Substitutions in a nanobody against a bacterial DUF2384 domain-containing protein

The starting design is a 119-residue nanobody (VHH) modelled against a DUF2384 domain-containing protein from bacteria, or possibly just one domain of that protein.

Target: MAPMSRIDLVKHGVPPEALGLLAADMGITREQLYVTLGVPRATMERKVRQHRRLNQDESERVVGVARLVGQVEQMVRDSGDPDGFDAARWTASWLQRSLPALGGARPGELMDTAEGREIVSGLVAQMQSGAYA

Starting nanobody: QVQLQESGGGLVQAGGSLRLSCAASGITLSDQVVAWYRQTPGKQRERIAIIQDGGYTDYVDSVKGRFTISRDDAKNTMYLQMNSLIPEDTAVYYCNLLGEYRGRFRTFWGRGTQVTVSS

A model of the two together, with the target as the first chain:
Amino acid sequence: MAPMSRIDLVKHGVPPEALGLLAADMGITREQLYVTLGVPRATMERKVRQHRRLNQDESERVVGVARLVGQVEQMVRDSGDPDGFDAARWTASWLQRSLPALGGARPGELMDTAEGREIVSGLVAQMQSGAYA
Amino acid sequence: QVQLQESGGGLVQAGGSLRLSCAASGITLSDQVVAWYRQTPGKQRERIAIIQDGGYTDYVDSVKGRFTISRDDAKNTMYLQMNSLIPEDTAVYYCNLLGEYRGRFRTFWGRGTQVTVSS
């Protein structure tokens, strides 16, 4: 998705159906996704029931997780084996992994802020640089 | 250093079964994506089965229902159970690891084991 298209999506609001689709792609429940996003379950479930678009902050969080999945997918594609590898499921599992680079914290704990998402994105970029070694 | 050692290949008659094993050393399997590939002469290597974190598995259509990928993290070993073998399954079979290793996204290959299915 082009950067300007992501900006437009965030400004107009992500449709609430995306919550279920992203969670299903990642092999997790919507509730588990809400923990990663740092958003209240009751608020999000109400928006799902009412077919109401997410606000800008909520939308940036969803788009941020989706971008991370896309970054992992590109890393795997650059390694020469995109078929059958499920980047979304791998990302969900990796987000729960305690990392020495984070002082033992899990990357998923950082996904609820823009700065945290940039840190996590940087970790994936570092892993990708090893694909050329 | 990382080493993958396949075993369990050989000659089997059509309709028979084999169980391939792949023992890993120098790397712990528990956080890795595990796959089996096969290659026939003159063709590109084909991934036929994959098992990911959380137990998610996927297979190419030609082996679905006949082959089962699994792993035993305590033994640091992965397996491919091959049932109802047909001559078209004749190939060199490779085990493969994919994932994060020492801060890098890496792939590792075994040396391969020959499976020959006679009609």

Residues are numbered sequentially along each chain, not by an antibody scheme. The nanobody sits across a target loop and the helices near it. Its V33 (CDR1), I50 (CDR2) and L98 (CDR3) gather around the target's loop residue F85. Along the same loop, framework Y37 hydrogen-bonds to target D81, framework R47 to the backbone of target D83, and CDR2's Q52 to the backbone of target D86.

On the helical side, nanobody D53 hydrogen-bonds to target S93, and nanobody Y56 lies against target R89. CDR3 adds a salt bridge from E100 to target R97, a contact from R104 to target G130, and the ring of F105 among the target's M75, V76, W90 and M127.

All structures and binding effects here are computed, not measured, so they may be mistaken. Substitutions are always in the nanobody, and each trial is built on and compared with the working design, meaning the best one up to that point.

Trial 1. F105E is predicted to destabilize the complex severely. In the starting design, this CDR3 phenylalanine rests against the target's M75, V76, W90 and M127, and its backbone hydrogen-bonds to that of M127. The glutamate variant cannot be placed on the target reliably, so there are no new contacts to read. The likely trouble is that a charged carboxylate gives up water poorly and cannot replace an aromatic ring among nonpolar side chains. F105 stays.

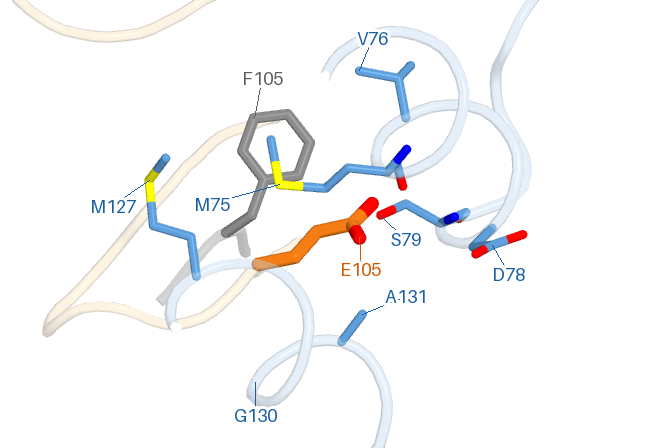
F105E laid onto the earlier pose near target M75, V76 and M127, with the old side chain gray, the new one orange and target residues blue, as in all close-ups. Here and below, any dashes link polar atoms that lie close in one sampled model; a bond that most other predictions lack is treated as absent in the text.

Trial 2. Q32L/D53F/G54S is far inferior by the score. Of these positions, only D53 in CDR2 has a regular partner, the target's helical S93, while Q32 and G54 make no lasting contact. No trustworthy binding mode emerges for the variant. Phenylalanine removes the hydrogen-bonding group at 53 and may crowd the helix, but the other two substitutions could also disturb their loops. All three are dropped.

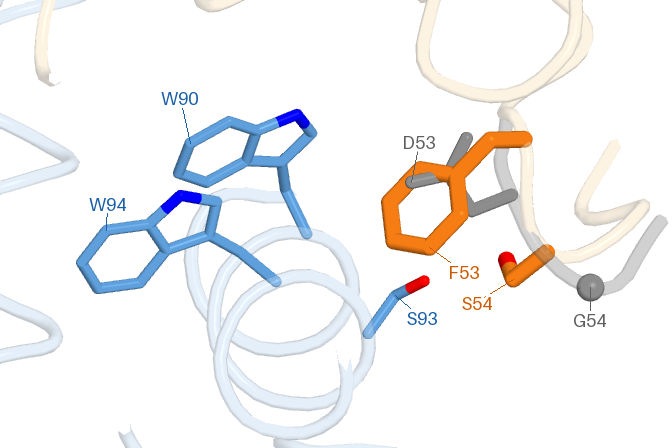
D53F and G54S laid onto the earlier pose, with target W90, S93 and W94.

Trial 3. D53P is predicted to destabilize the complex. The aspartate's contact and hydrogen bond with target S93 disappear, the proline finds no regular partner, and the nanobody takes up a different pose. Proline restricts the backbone and has no amide hydrogen, so the cost may come from reshaping CDR2 as much as from changing the side chain. It is not kept.

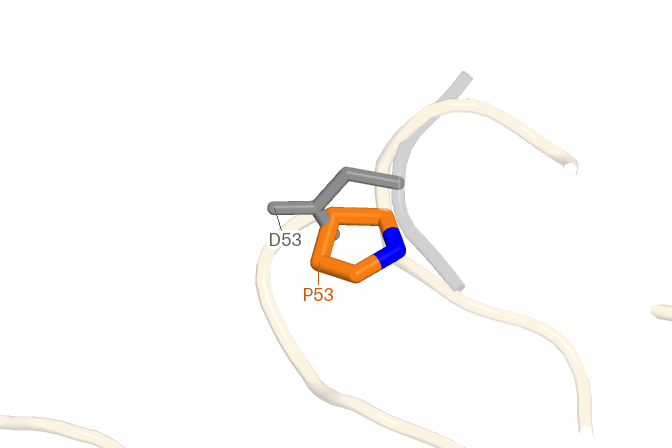
D53P with the old binder laid onto the new pose, where no target residue is near enough to draw.

Trial 4. With V33E/D53G/L98Y, the result is much inferior by the score. V33 and L98 both touch target F85 beforehand, and D53 touches target S93; afterwards the placement is too uncertain to interpret. The variant puts a charge and a larger ring beside F85 while removing the side chain at 53. Any of these could hurt, and the trial cannot separate them. The working design is unchanged.

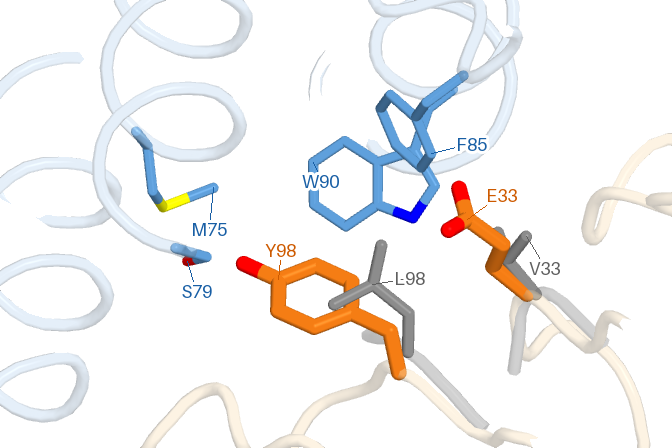
L98Y and V33E laid onto the earlier pose, with target M75, S79, F85 and W90.

Trial 5. D53W is predicted to be strongly destabilizing. The short aspartate that hydrogen-bonds to target S93 becomes the largest side chain available, and the model no longer settles on a credible complex. Since this substitution comes alone, it suggests limited room against the helix, which would also fit the phenylalanine in trial 2. The tryptophan is discarded.

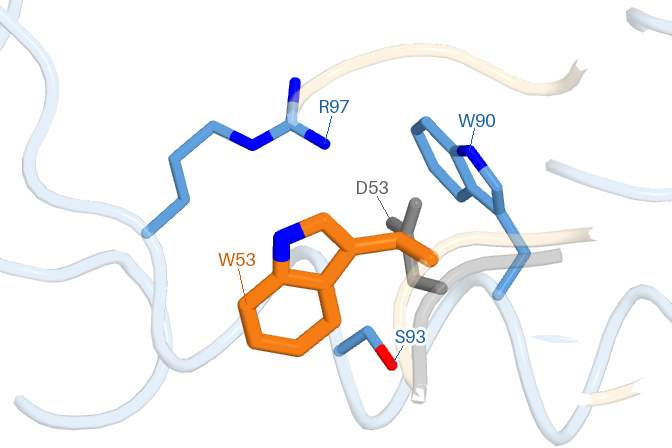
D53W with target W90, S93 and R97.

Trial 6. F105Y comes out far inferior by the score. Tyrosine keeps the ring that lies among target M75, V76, W90 and M127 and adds only a hydroxyl, yet the variant has no dependable pose. Presumably the site is too snug or too nonpolar for that extra group. A substitution that looks conservative in a sequence can be drastic in a hydrophobic patch, and F105 is retained.

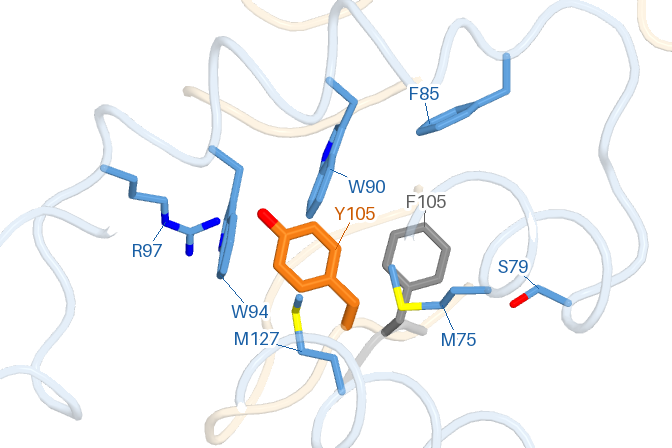
F105Y laid onto the earlier pose, with target residues including M75, F85, W90 and M127.

Trial 7. For L98D, the prediction is a large destabilization of the complex. The CDR3 leucine offers a nonpolar surface to target F85, whereas the aspartate variant cannot be positioned with any certainty. Aspartate has little hydrocarbon to offer that ring, and it probably faces repulsion from a target loop that already carries D81, D83 and D86. It is set aside.

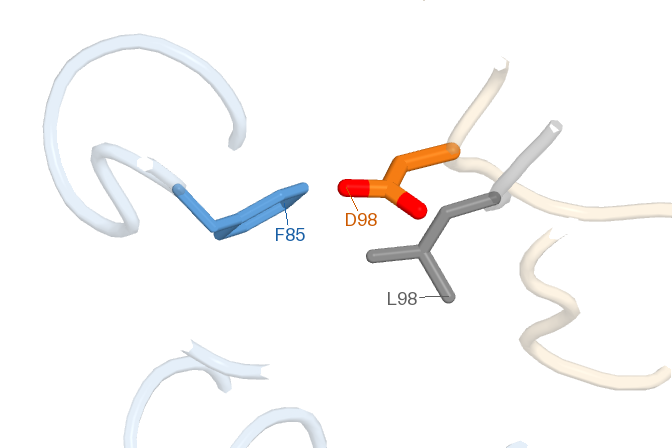
L98D with target F85.

Trial 8. L98K is predicted to stabilize the complex greatly. Lysine keeps the leucine's contact with target F85 and also reaches target D81, forming a salt bridge. Elsewhere, nanobody Q52 gains a hydrogen bond to the backbone of target G84, and nanobody D53 comes against target W90. Lysine plausibly suits this spot because its hydrocarbon stem can lie along the ring while its charged tip meets the acidic loop. This variant becomes the working design.

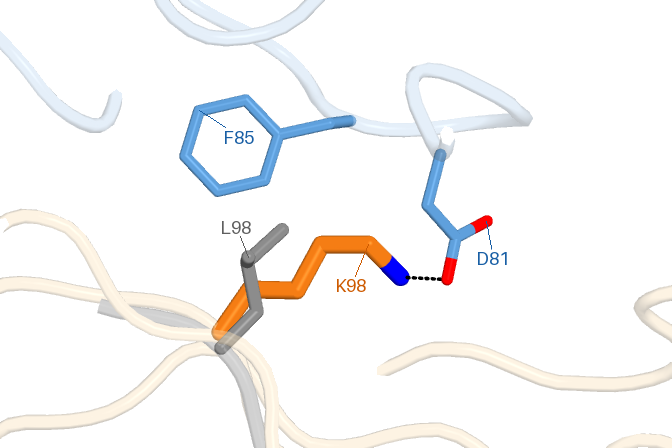
L98K with target D81 and F85.

Trial 9. G54D/Y56K/E100D is superior by the score. In CDR2, G54 has no regular partner, but D54 makes a salt bridge with the target's helical R89, and K56 continues the tyrosine's contact with that arginine. In CDR3, the shorter D100 touches target M127 just as E100 does. Nanobody Y37 gains a hydrogen bond to target D83 and nanobody T107 meets target D81, while D53 lets go of target S93. The new salt bridge is an appealing explanation, although no substitution is isolated here. All three are carried forward.

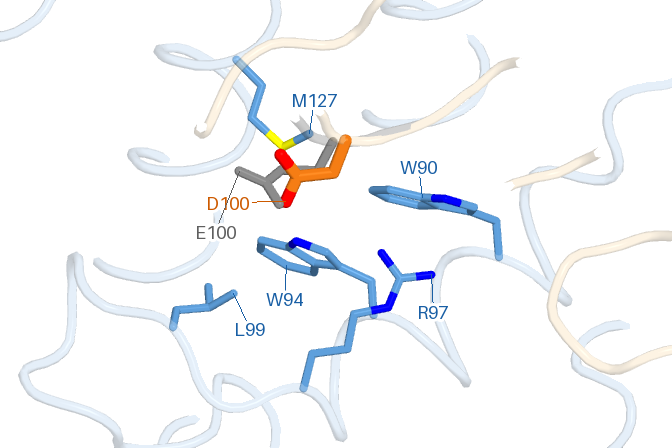
E100D with target W90, W94, R97, L99 and M127.

Trial 10. D53V is predicted to stabilize the complex further. By this stage D53 touches target W90 and forms a salt bridge with target R97. Valine sits against target S93 instead, while nanobody D31 in CDR1 takes over the bridge to R97 and nanobody D100 gains contact with W90. The charge at 53 therefore seems dispensable when another acid can serve R97. A compact nonpolar side chain may fit the helix without tryptophan's bulk or proline's backbone restriction. V53 joins the working design.

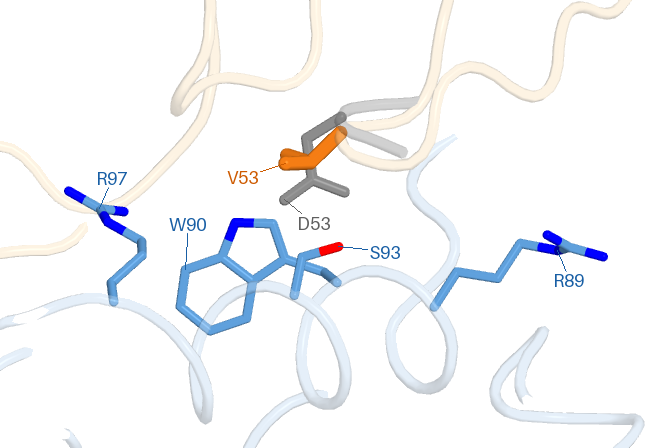
D53V with target R89, W90, S93 and R97.

Trial 11. F105E, now on the updated working design, is again far inferior by the score. Here the phenylalanine contacts target M75, V76, S79 and F85 and still shares a backbone hydrogen bond with target M127. With glutamate, the prediction yields no convincing arrangement of the two proteins. The gains made elsewhere apparently cannot compensate for a charge in this largely nonpolar site, so F105 remains.

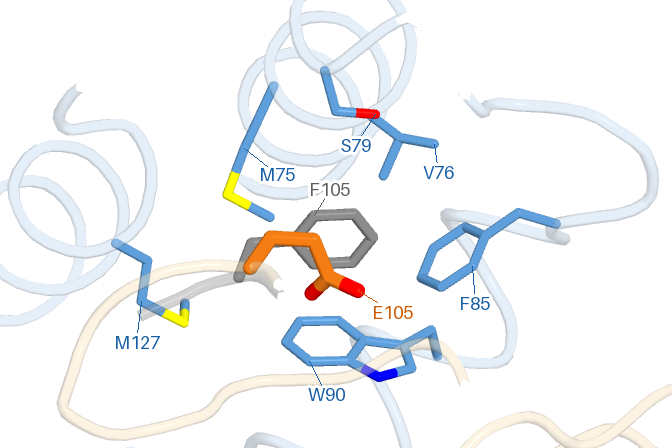
F105E laid onto the earlier pose, with target M75, V76, S79, F85, W90 and M127.

Trial 12. V33A/I50V/T107D is predicted to destabilize the complex. A33 still touches target F85, but V50 only grazes target G84, which the isoleucine contacts more fully. D107, like the threonine before it, just brushes target D81. Nanobody Y37 gains a hydrogen bond to the backbone of target D83, and V53 reaches target W90. However, nanobody K98 loses its salt bridge to target D81, D31 loses its bridge to target R97, and D100 leaves W90. Looser packing and an extra acid near D81 are both plausible causes, and the set is rejected.

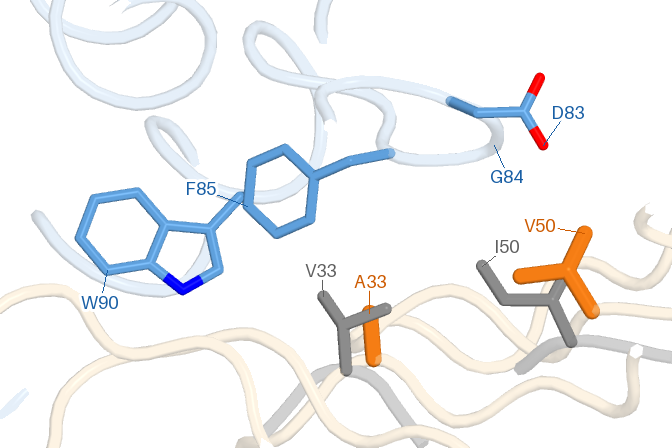
V33A and I50V with target D83, G84, F85 and W90.

Trial 13. The combination V34A/K56Y/D58N is superior by the score. Position 56 returns to tyrosine and stays against target R89. Neither 34 in CDR1 nor 58 in CDR2 engages the target before or after, and nanobody Y37 loses its hydrogen bond to target D83. The contacts do not explain the gain. Removing a positive charge beside R89 could help, as could indirect effects on the loops, but none can be singled out. All three enter the working design.

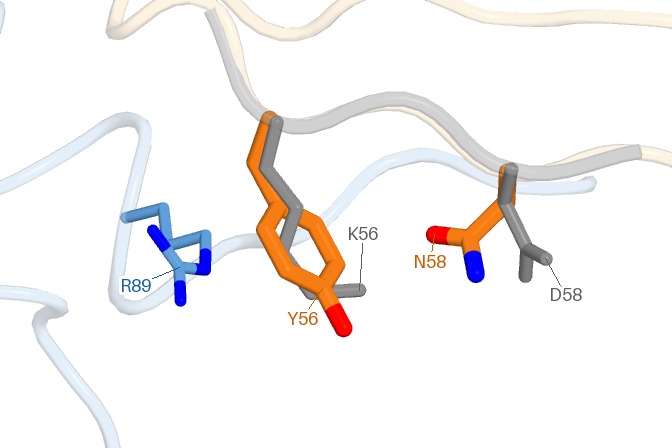
K56Y and D58N with target R89.

Trial 14. D31S leaves the predicted stability of the complex essentially unchanged. The CDR1 aspartate forms a salt bridge with target R97, whereas serine makes only a glancing contact. That bridge seems to add little, perhaps because water competes for both charges or because nanobody D100 also attends to R97. With no advantage to the substitution, D31 stays.

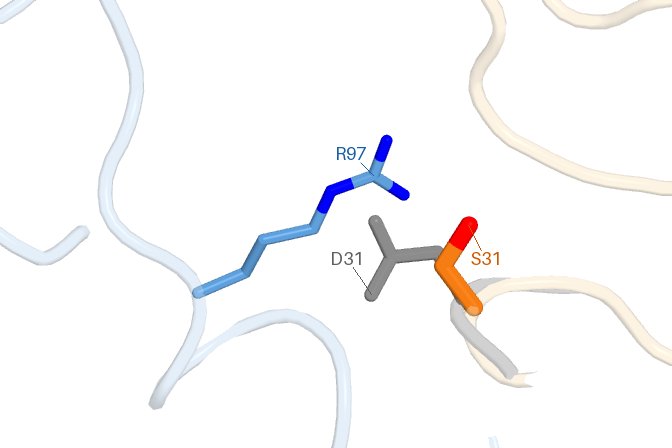
D31S with target R97.

Trial 15. S30R/D31E/K98I is about level by the score. Position 30 stays out of the interface, and E31 preserves the salt bridge to target R97. I98 gives up the lysine's bridge to target D81 but keeps target F85 and adds target P82. Nonpolar contact may be making up for the lost charge pair, although the accompanying substitutions blur the comparison. In this setting, a positive charge at 98 does not appear essential. The working design keeps S30, D31 and K98.

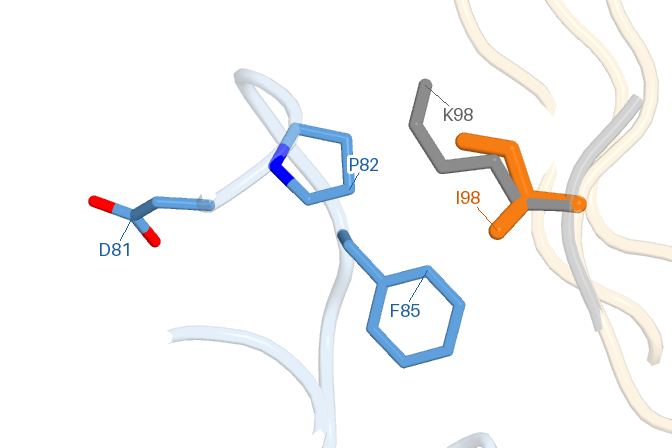
K98I with target D81, P82 and F85.

Trial 16. D54M is predicted to destabilize the complex. The aspartate's contact and salt bridge with target R89 are lost, and methionine leans against target S93 instead. Nanobody D31 gains a hydrogen bond with target R97 that involves the backbone, evidently without making up the difference. This single substitution supports the idea that an acid at 54 is useful opposite R89, and D54 is retained.

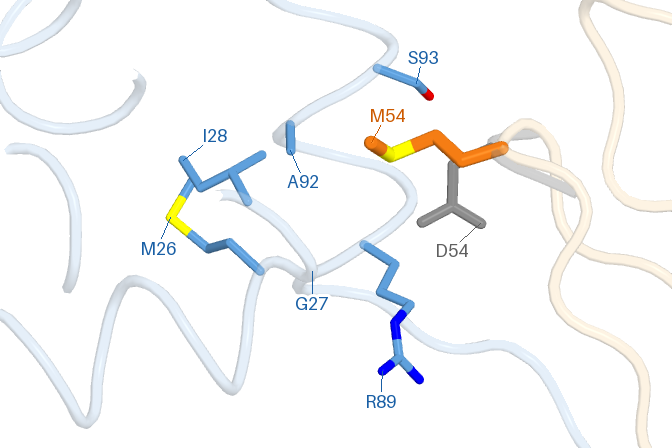
D54M with target residues including G27, R89, A92 and S93.

Trial 17. G99F is inferior by the score. The CDR3 glycine only skims target W90, while phenylalanine reaches target V76 and F85. New polar contacts also appear, from nanobody Y37 and K98 to target D83 and from nanobody D100 to target R97. In exchange, D100 loses both its packing and its hydrogen bond with target W94, and nanobody F105 leaves target S79. The added ring probably pushes its CDR3 neighbors out of better positions, so new contacts need not mean a better fit. G99 stays.

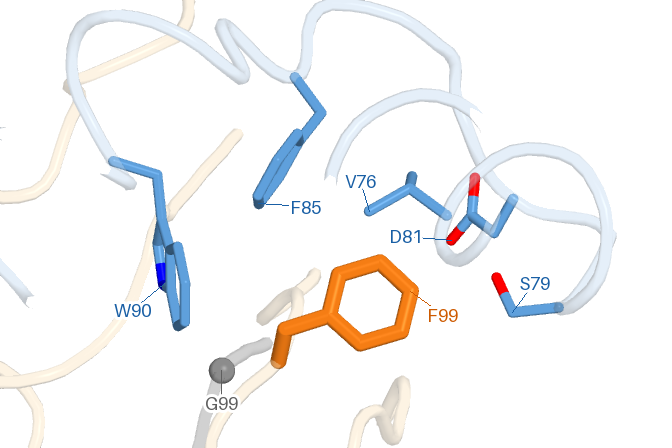
G99F with target V76, S79, D81, F85 and W90.

Trial 18. R104S has no appreciable effect on the predicted stability of the complex. The CDR3 arginine rests against target G130 and hydrogen-bonds to its backbone, while serine only lightly meets target M127 and G130. This contact near the target's C-terminus seems to contribute little, possibly because ordering a long, flexible side chain offsets the gain. R104 is left in place.

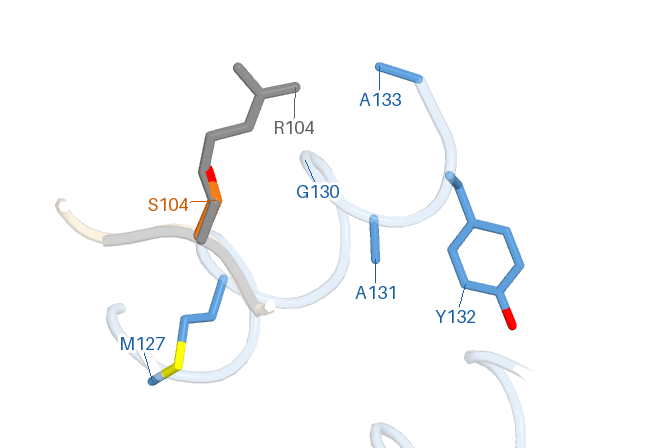
R104S with target M127, G130, A131, Y132 and A133.

The best design overall is the one from trial 13. It carries V34A/D53V/G54D/D58N/L98K/E100D relative to the start, with position 56 back at tyrosine. It is far superior to the starting design by the score, and its interface is predicted with confidence.

Final nanobody: QVQLQESGGGLVQAGGSLRLSCAASGITLSDQVAAWYRQTPGKQRERIAIIQVDGYTNYVDSVKGRFTISRDDAKNTMYLQMNSLIPEDTAVYYCNLKGDYRGRFRTFWGRGTQVTVSS

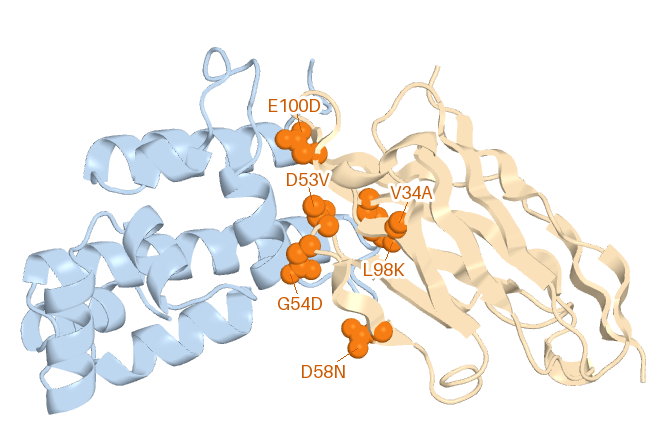
The whole final complex, with the target pale blue, the nanobody pale orange and the side chains that differ from the start as orange spheres.

So what does this target want from a binder? The predictions favor phenylalanine at nanobody position 105, against the target's M75, V76, F85 and M127, with neither a charge nor an added hydroxyl. At 98 they favor a side chain that can lie along target F85, with lysine also pairing with target D81. Isoleucine there looks comparable in the one combination tried, while aspartate should be avoided. Nanobody V33 and I50 cover target F85 and G84, and are best left alone on the evidence of grouped substitutions. R47 and Q52 supply polar contacts to the same loop, though neither is varied.

Along the target's helical face, the predictions favor a compact valine at nanobody 53 against S93, with no large ring or proline, and an acid at 54 opposite R89, with Y56 alongside. Glycine at 99 appears to leave room for nanobody D100 to settle among target W90, W94, R97 and M127, so bulk at 99 is disfavored. Nanobody positions 31 and 104 are more forgiving, since either can become serine with little predicted change in binding.